Scientist: Our target is a DUF5339 domain-containing protein from Gammaproteobacteria.

Target sequence: MKPLLLSLLLLPAVAFANPTKMADDYCDTFKDISIKAYDTKEPAEKIAKDAVASLNAKKFDFAKLEATEAQFTEGTIEVVNSLRDAKAEIGSRAEFQEGLTQIVAACKIQLTSALEEQKK

Starting binder: SKRKKRLARVLKEFAKVLERAIKAEAAEEGEEEESIFVIFMRRLADALRDLIKELEEELEEEE

The two are predicted to dock like this:
């Protein structure tokens, strides 16, 4: 009745990225983006460019998300600008870090789930 | 407690950040079906909102 676990093991993907690794790579990059936005005054475009370079170095495949580098870049710029707008409301660095830890954990759960649903 | 209140505040600000980014990406995608990327971002924002609700309910119970 439950051969579904076996079908997950029968992945046709030759790219060999599993959903957990992809989610870890993306969400850890999101963590770094958020830290740079909070801690530095680096231009949002530079933060996004460096994040793309980091994901490319890990051979991250944006097409698995039905997205492009350009969409990721634009979204990252928006995240950086929005976080800087919210910095006073977020509060101290310790409060920021505590919240970010929870957000990264949720990021990994949600992205892994979304990627696993796609393989069907 | 003060920790739960502070955490809820940070999560609220991040949810707003994600919701702004979702609007920008959804507008860029136009009328086509939402990408997995946008669906994921929406689910993440919703998960943060659920966690905020749980924290706020716990805070009310502590009072």
């Amino acid at each position: 009745m439950k051969p579904l676990l076996l079908s997950l093991l029968l992945l046709p993907a030759v790219a060999f990225a599993n959903p957990t690794k992809m989610a870890d790579d993306y969400c850890d990059t999101f963590k770094d983006i958020s830290i740079k936005a909070y801690d530095t005054k680096e231009p949002a475009e530079k933060i996004a460019k460096d994040a793309v370079a980091s994901l490319n170095a890990k051979k991250f495949d944006f097409a698995k998300l039905e997205a492009t580098e350009a969409q990721f870049t634009e979204g990252t710029i928006e995240v950086v600008n929005s976080l800087r707008d919210a910095k006073a409301e977020i509060g101290s660095r310790a409060e920021f870090q505590e919240g970010l830890t929870q957000i990264v954990a949720a990021c990994k759960i949600q992205l892994t789930s979304a990627l696993e649903e796609q393989k069907k | 407690s003060k920790r739960k209140k502070r955490l809820a505040r940070v999560l609220k600000e991040f949810a707003k950040v994600l919701e702004r980014a979702i609007k920008a990406e959804a507008a860029e995608e136009g009328e086509e079906e939402e990408s997995i990327f946008v669906i994921f971002m929406r689910r993440l924002a919703d998960a943060l909102r659920d966690l905020i609700k749980e924290l706020e309910e716990e805070l009310e119970e502590e009072e």

All structures and binding effects here are computed, not measured.

What happens with isoleucine in place of the binder's Ala21, leucine in place of Ile36, tyrosine in place of Phe37 and tryptophan in place of Leu44?

Colleague: This mutant is expected to enhance affinity and becomes the template for further mutations. Trp44 keeps leucine's contacts, reaches target Phe30 and Ile103, and hydrogen-bonds to the latter's backbone. Tyr37 adds a hydrogen bond to target Tyr26, and Ile21 rests against target Gly75 and Glu78, while Leu36 loses a backbone bond to target Leu65. Fuller packing probably helps, but no single mutation can be credited.

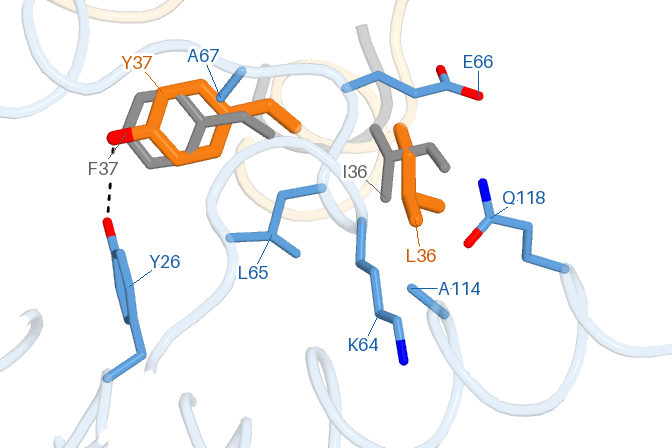
Leucine and tyrosine in place of Ile36 and Phe37 near target Tyr26 and Leu65, with old side chains gray, new ones orange and target residues blue. These views use one predicted model apiece and draw its polar contacts as dashes; the discussion ignores those that don't recur across predictions.

Scientist: And tyrosine in place of Arg6, phenylalanine in place of Leu7, histidine in place of Leu36 and asparagine in place of Leu51?

Colleague: That comes out behind in the prediction. Position 6 loses its salt bridge to target Glu95, and position 36 its contact with target Ala114, perhaps outweighing Phe7's wider packing.

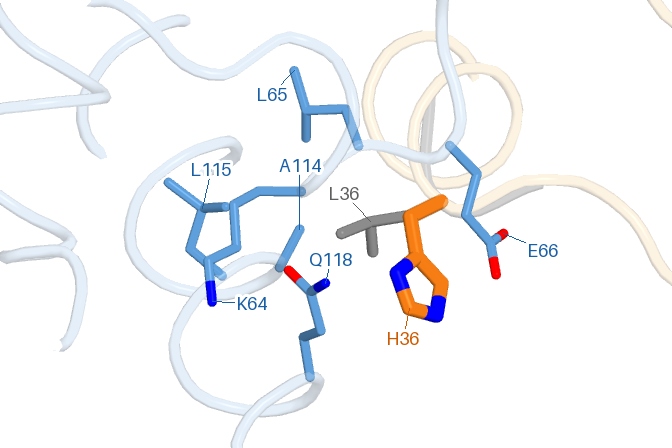
Histidine in place of Leu36, near target Leu65 and Ala114.

Scientist: What about glutamine in place of Arg6, glutamate in place of Lys12 and lysine in place of Arg20?

Colleague: It is a better predicted binder and becomes the template. Gln6 trades the salt bridge for hydrogen bonds to the target backbone at Glu89 and Ile90, which may anchor the first helix. Lys20 still pairs with target Glu78 but loses the bond to target Ser82. Glu12 makes no lasting contact.

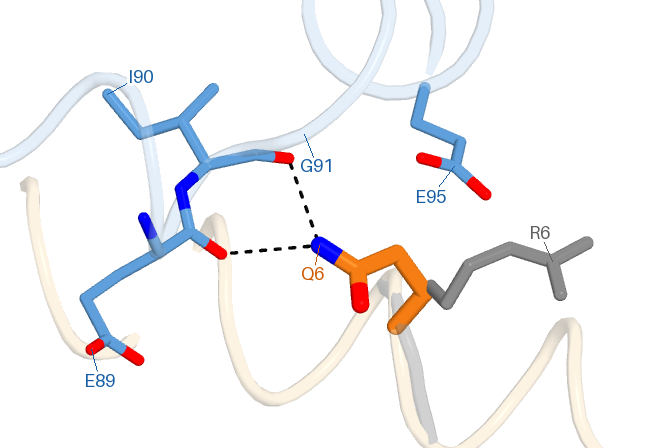
Glutamine in place of Arg6, near target Glu89, Ile90 and Glu95.

Scientist: Glutamine in place of Leu11, tyrosine in place of Phe14 and threonine in place of Ile21?

Colleague: These are computed to be strongly unfavorable. The mutant has no reliable pose, so its contacts are unknown. The template's Phe14 sits in a largely hydrophobic target pocket formed by Phe30, Ser34, Leu83, Phe96, Leu100 and Ile103, where burying a hydroxyl could be costly.

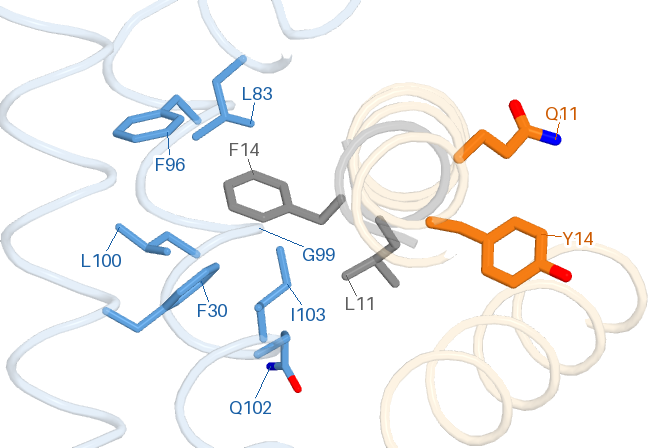
Tyrosine and glutamine in place of Phe14 and Leu11, overlaid on the template's pose near target Phe30 and Ile103.

Scientist: How about valine in place of Gln6, alanine in place of Val17 and asparagine in place of Leu36?

Colleague: They are expected to reduce affinity sharply. Asn36 hydrogen-bonds to target Glu66 but gives up leucine's packing against target Leu65, Ala114 and Gln118, suggesting this patch prefers a nonpolar partner. Valine cannot make glutamine's hydrogen bonds, and Ala17 falls short of target Ser82.

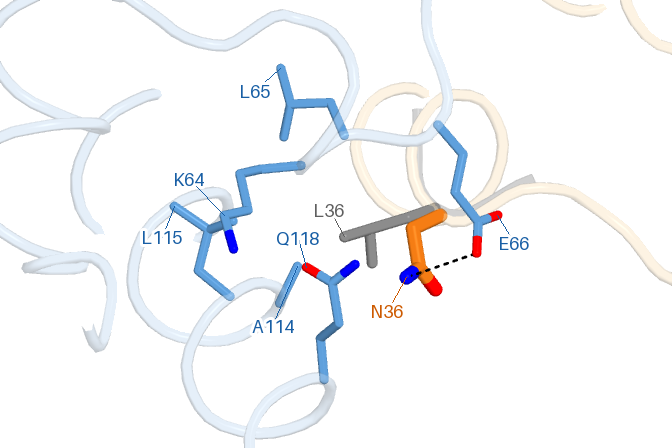
Asparagine in place of Leu36, near target Leu65 and Glu66.

Scientist: Glycine in place of Phe14, methionine in place of Leu36 and aspartate in place of Phe40?

Colleague: A far poorer predicted binder. Met36 keeps leucine's contacts, but Gly14 all but empties the pocket. Phe40 lies against target Tyr26, Cys107, Gln110 and Leu111, whereas aspartate only grazes the target and brings charge to a mostly nonpolar surface.

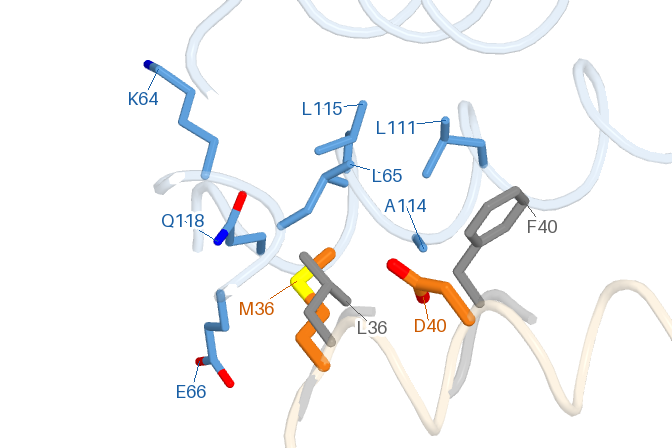
Methionine and aspartate in place of Leu36 and Phe40, near target Leu65 and Leu111.

Scientist: What of tyrosine in place of Arg3, glycine in place of Arg9, leucine in place of Tyr37 and methionine in place of Phe40?

Colleague: The prediction puts it far behind, with no dependable placement to explain why. Plausible costs are losing both rings beside target Tyr26, losing Arg3's salt bridge to target Glu98, and loosening a helix with glycine.

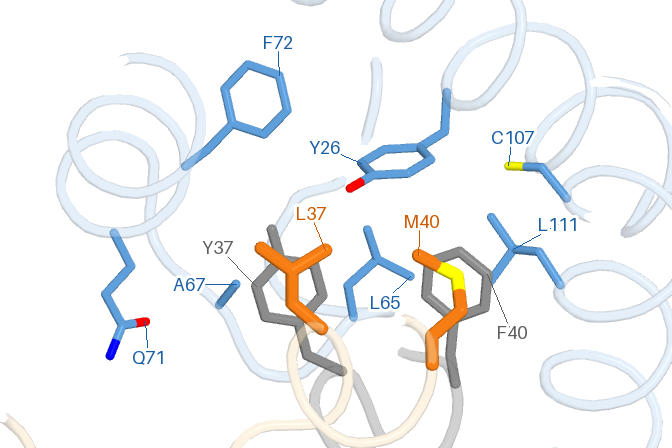
Leucine and methionine in place of Tyr37 and Phe40, with target Tyr26 and Leu111.

Scientist: Glutamine in place of Glu13, leucine in place of Phe14, arginine in place of Lys20 and valine in place of Phe40?

Colleague: That is computed to be highly unfavorable. Leu14 misses target Ser34, Phe96 and Leu100, and Val40 retains only target Leu111. Arg20 regains its bond to target Ser82, but the smaller hydrophobic residues seem unable to stand in for the rings.

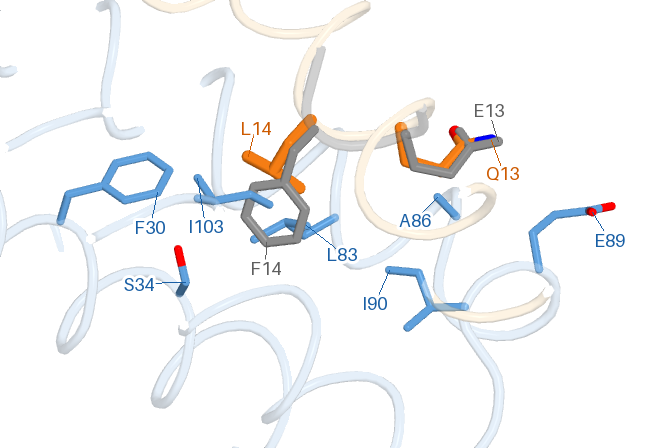
Leucine and glutamine in place of Phe14 and Glu13, near target Phe30 and Ala86.

Scientist: And histidine in place of Phe14, threonine in place of Ile21, serine in place of Glu25 and tyrosine in place of Arg43?

Colleague: A large drop in affinity is expected. His14 keeps only target Phe30 and Ile103, so a smaller, polar ring appears inadequate. Thr21 and Ser25 scarcely reach the target, and Tyr43 forfeits the salt bridge to target Glu117.

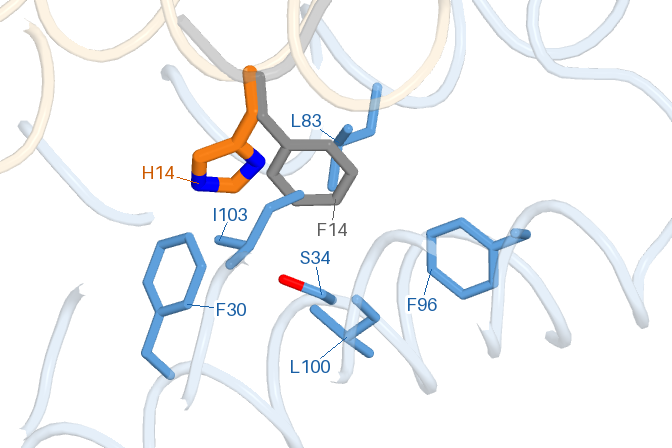
Histidine in place of Phe14, near target Phe30 and Ile103.

Scientist: Phenylalanine in place of Leu11, leucine in place of Phe40 and tryptophan in place of Leu48?

Colleague: This mutant comes out far behind in the prediction. Phe11 and Trp48 both gain contact with target Gln102, but Leu40 lets go of target Tyr26, Cys107 and Gln110. Bulk elsewhere apparently cannot compensate.

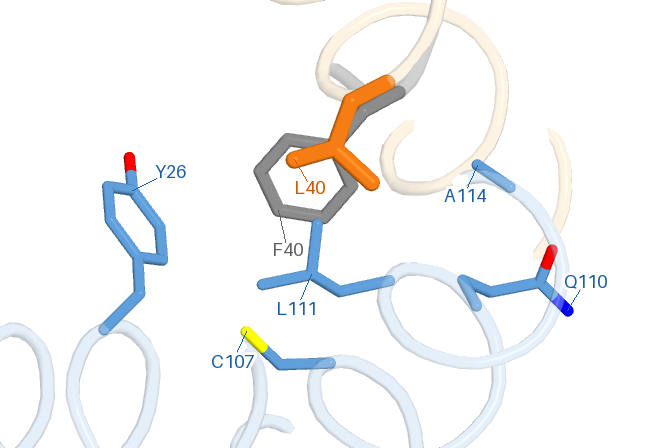
Leucine in place of Phe40, near target Tyr26 and Leu111.

Scientist: What about glutamate in place of Arg9, valine in place of Phe14, glutamine in place of Phe40 and glutamate in place of Ala47?

Colleague: It is a much poorer predicted binder. Val14 and Gln40 preserve little of the phenylalanines' packing, and Glu9 may be repelled by nearby target Glu89.

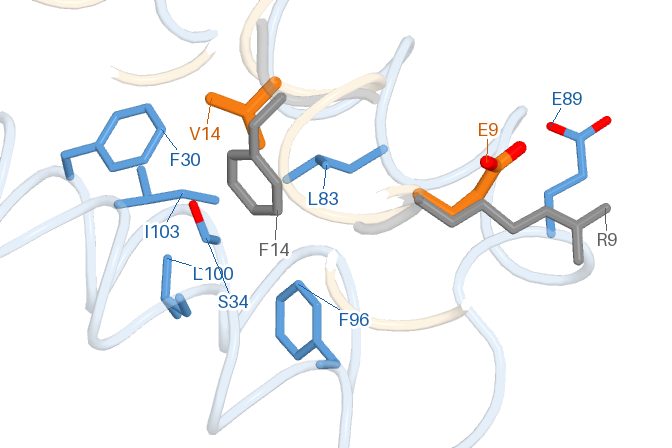
Valine and glutamate in place of Phe14 and Arg9, near target Phe30 and Glu89.

Scientist: Tyrosine in place of Lys20, lysine in place of Glu25 and isoleucine in place of Phe40?

Colleague: These are expected to reduce affinity. Lys25 maintains the hydrogen bond to target Gln71, so the likelier costs are Tyr20 lacking the salt bridge to target Glu78 and Ile40 missing target Tyr26, Cys107 and Gln110.

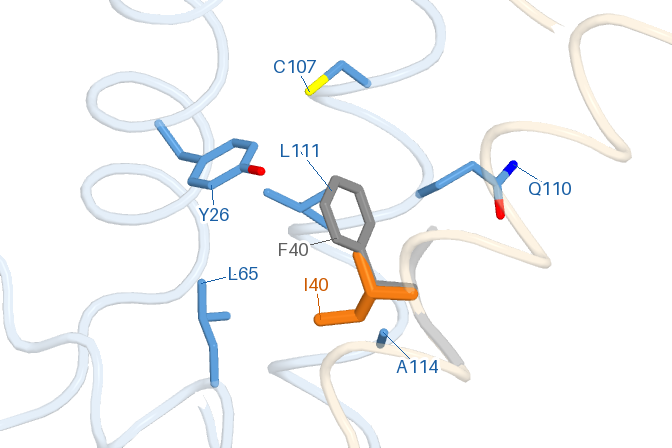
Isoleucine in place of Phe40, near target Tyr26 and Leu111.

Scientist: How about isoleucine in place of Val10, leucine in place of Phe14 and methionine in place of Lys20?

Colleague: The computed effect is very unfavorable. Ile10 adds contact with target Glu95, but Leu14 again seems to underfill the pocket, and uncharged Met20 cannot form a salt bridge with target Glu78.

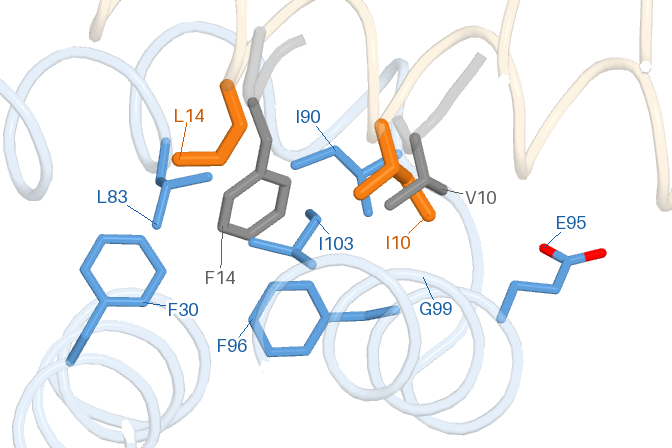
Leucine and isoleucine in place of Phe14 and Val10, near target Leu83 and Ile90.

Scientist: Lysine in place of Arg9, leucine in place of Ile21, tyrosine in place of Phe40 and glutamine in place of Arg43?

Colleague: That falls behind in the prediction, although Lys9 gains a salt bridge to target Glu89. Tyr40 hydrogen-bonds to target Tyr26 but leaves target Cys107 and Gln110, while the binder's Tyr37 loses its own bond to that tyrosine. Gln43 hardly meets the target.

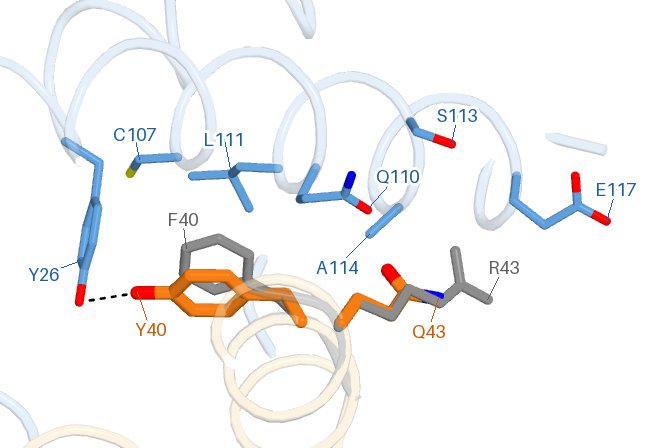
Tyrosine and glutamine in place of Phe40 and Arg43, near target Tyr26 and Glu117.

Scientist: And tyrosine in place of Arg9, leucine in place of Tyr37 and asparagine in place of Arg43?

Colleague: A poorer predicted binder. Leu37 holds its backbone bond to target Leu65 but no longer packs against that residue or target Tyr26. Asn43 drops the salt bridge, and Tyr9's new hydrogen bond to target Glu89 seems insufficient compensation.

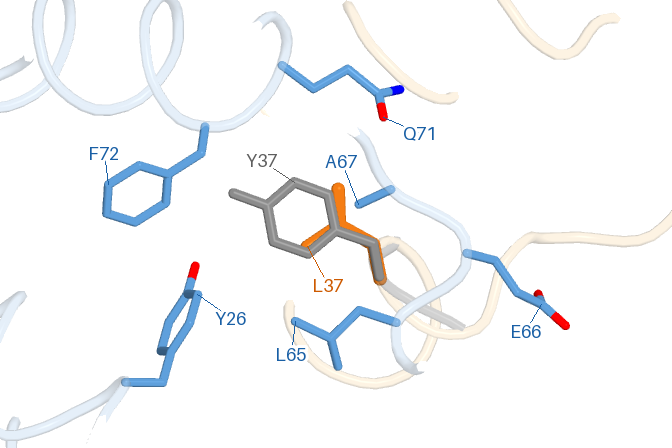
Leucine in place of Tyr37, near target Tyr26 and Leu65.

Scientist: Aspartate in place of Glu25, asparagine in place of Glu34 and tyrosine in place of Phe40?

Colleague: This is computed to be unfavorable. Tyr40 again takes over Tyr37's hydrogen bond to target Tyr26 and loses packing, apparently a poor exchange. The shorter Asp25 loses the bond to target Gln71, while loop position 34 has little contact either way.

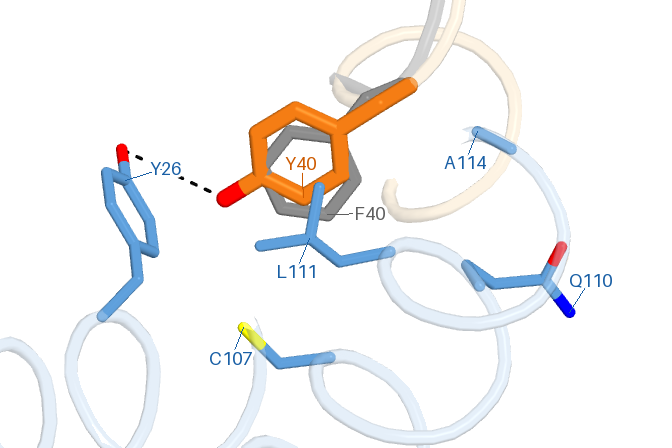
Tyrosine in place of Phe40, near target Tyr26 and Cys107.

Scientist: What about lysine in place of Arg9, isoleucine in place of Val10 and asparagine in place of Arg43?

Colleague: Predicted affinity is essentially unchanged, so the template stays. Lys9 gains a salt bridge to target Glu89 and Ile10 touches target Glu95, while Asn43 loses the bridge to target Glu117. These effects may cancel, or each may be small.

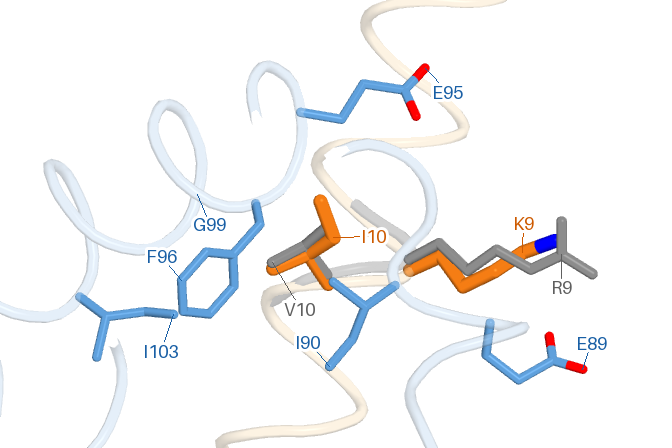
Isoleucine and lysine in place of Val10 and Arg9, near target Glu89 and Glu95.

Scientist: Which design is best overall?

Colleague: The third mutant, a far better predicted binder than the start, with a confidently modelled interface. It carries Gln6, Glu12, Lys20, Ile21, Leu36, Tyr37 and Trp44.

Final sequence: SKRKKQLARVLEEFAKVLEKIIKAEAAEEGEEEESLYVIFMRRWADALRDLIKELEEELEEEE

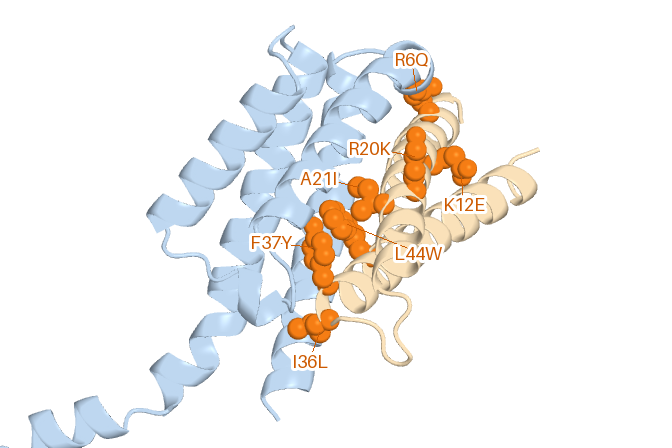
The final complex, with the target pale blue, the binder pale orange and mutated side chains as orange spheres.

Scientist: So what does this target want from a binder?

Colleague: The predictions favor an aromatic core: Phe14 in the hydrophobic pocket, Phe40 and Tyr37 against target Tyr26, and Trp44 reaching target Phe30 and Ile103. Around it, they favor nonpolar side chains at binder positions 21 and 36, glutamine at 6 to bond with the target backbone, a positive charge at 20, and a long polar residue at 25. Positions 9, 10 and 43 appear more tolerant.

Since mutations always come in groups, these preferences are inferences. The clearest is to avoid replacing Phe14 or Phe40: every mutant that does so comes out behind in the prediction, whether the substitute is aliphatic, polar or even tyrosine.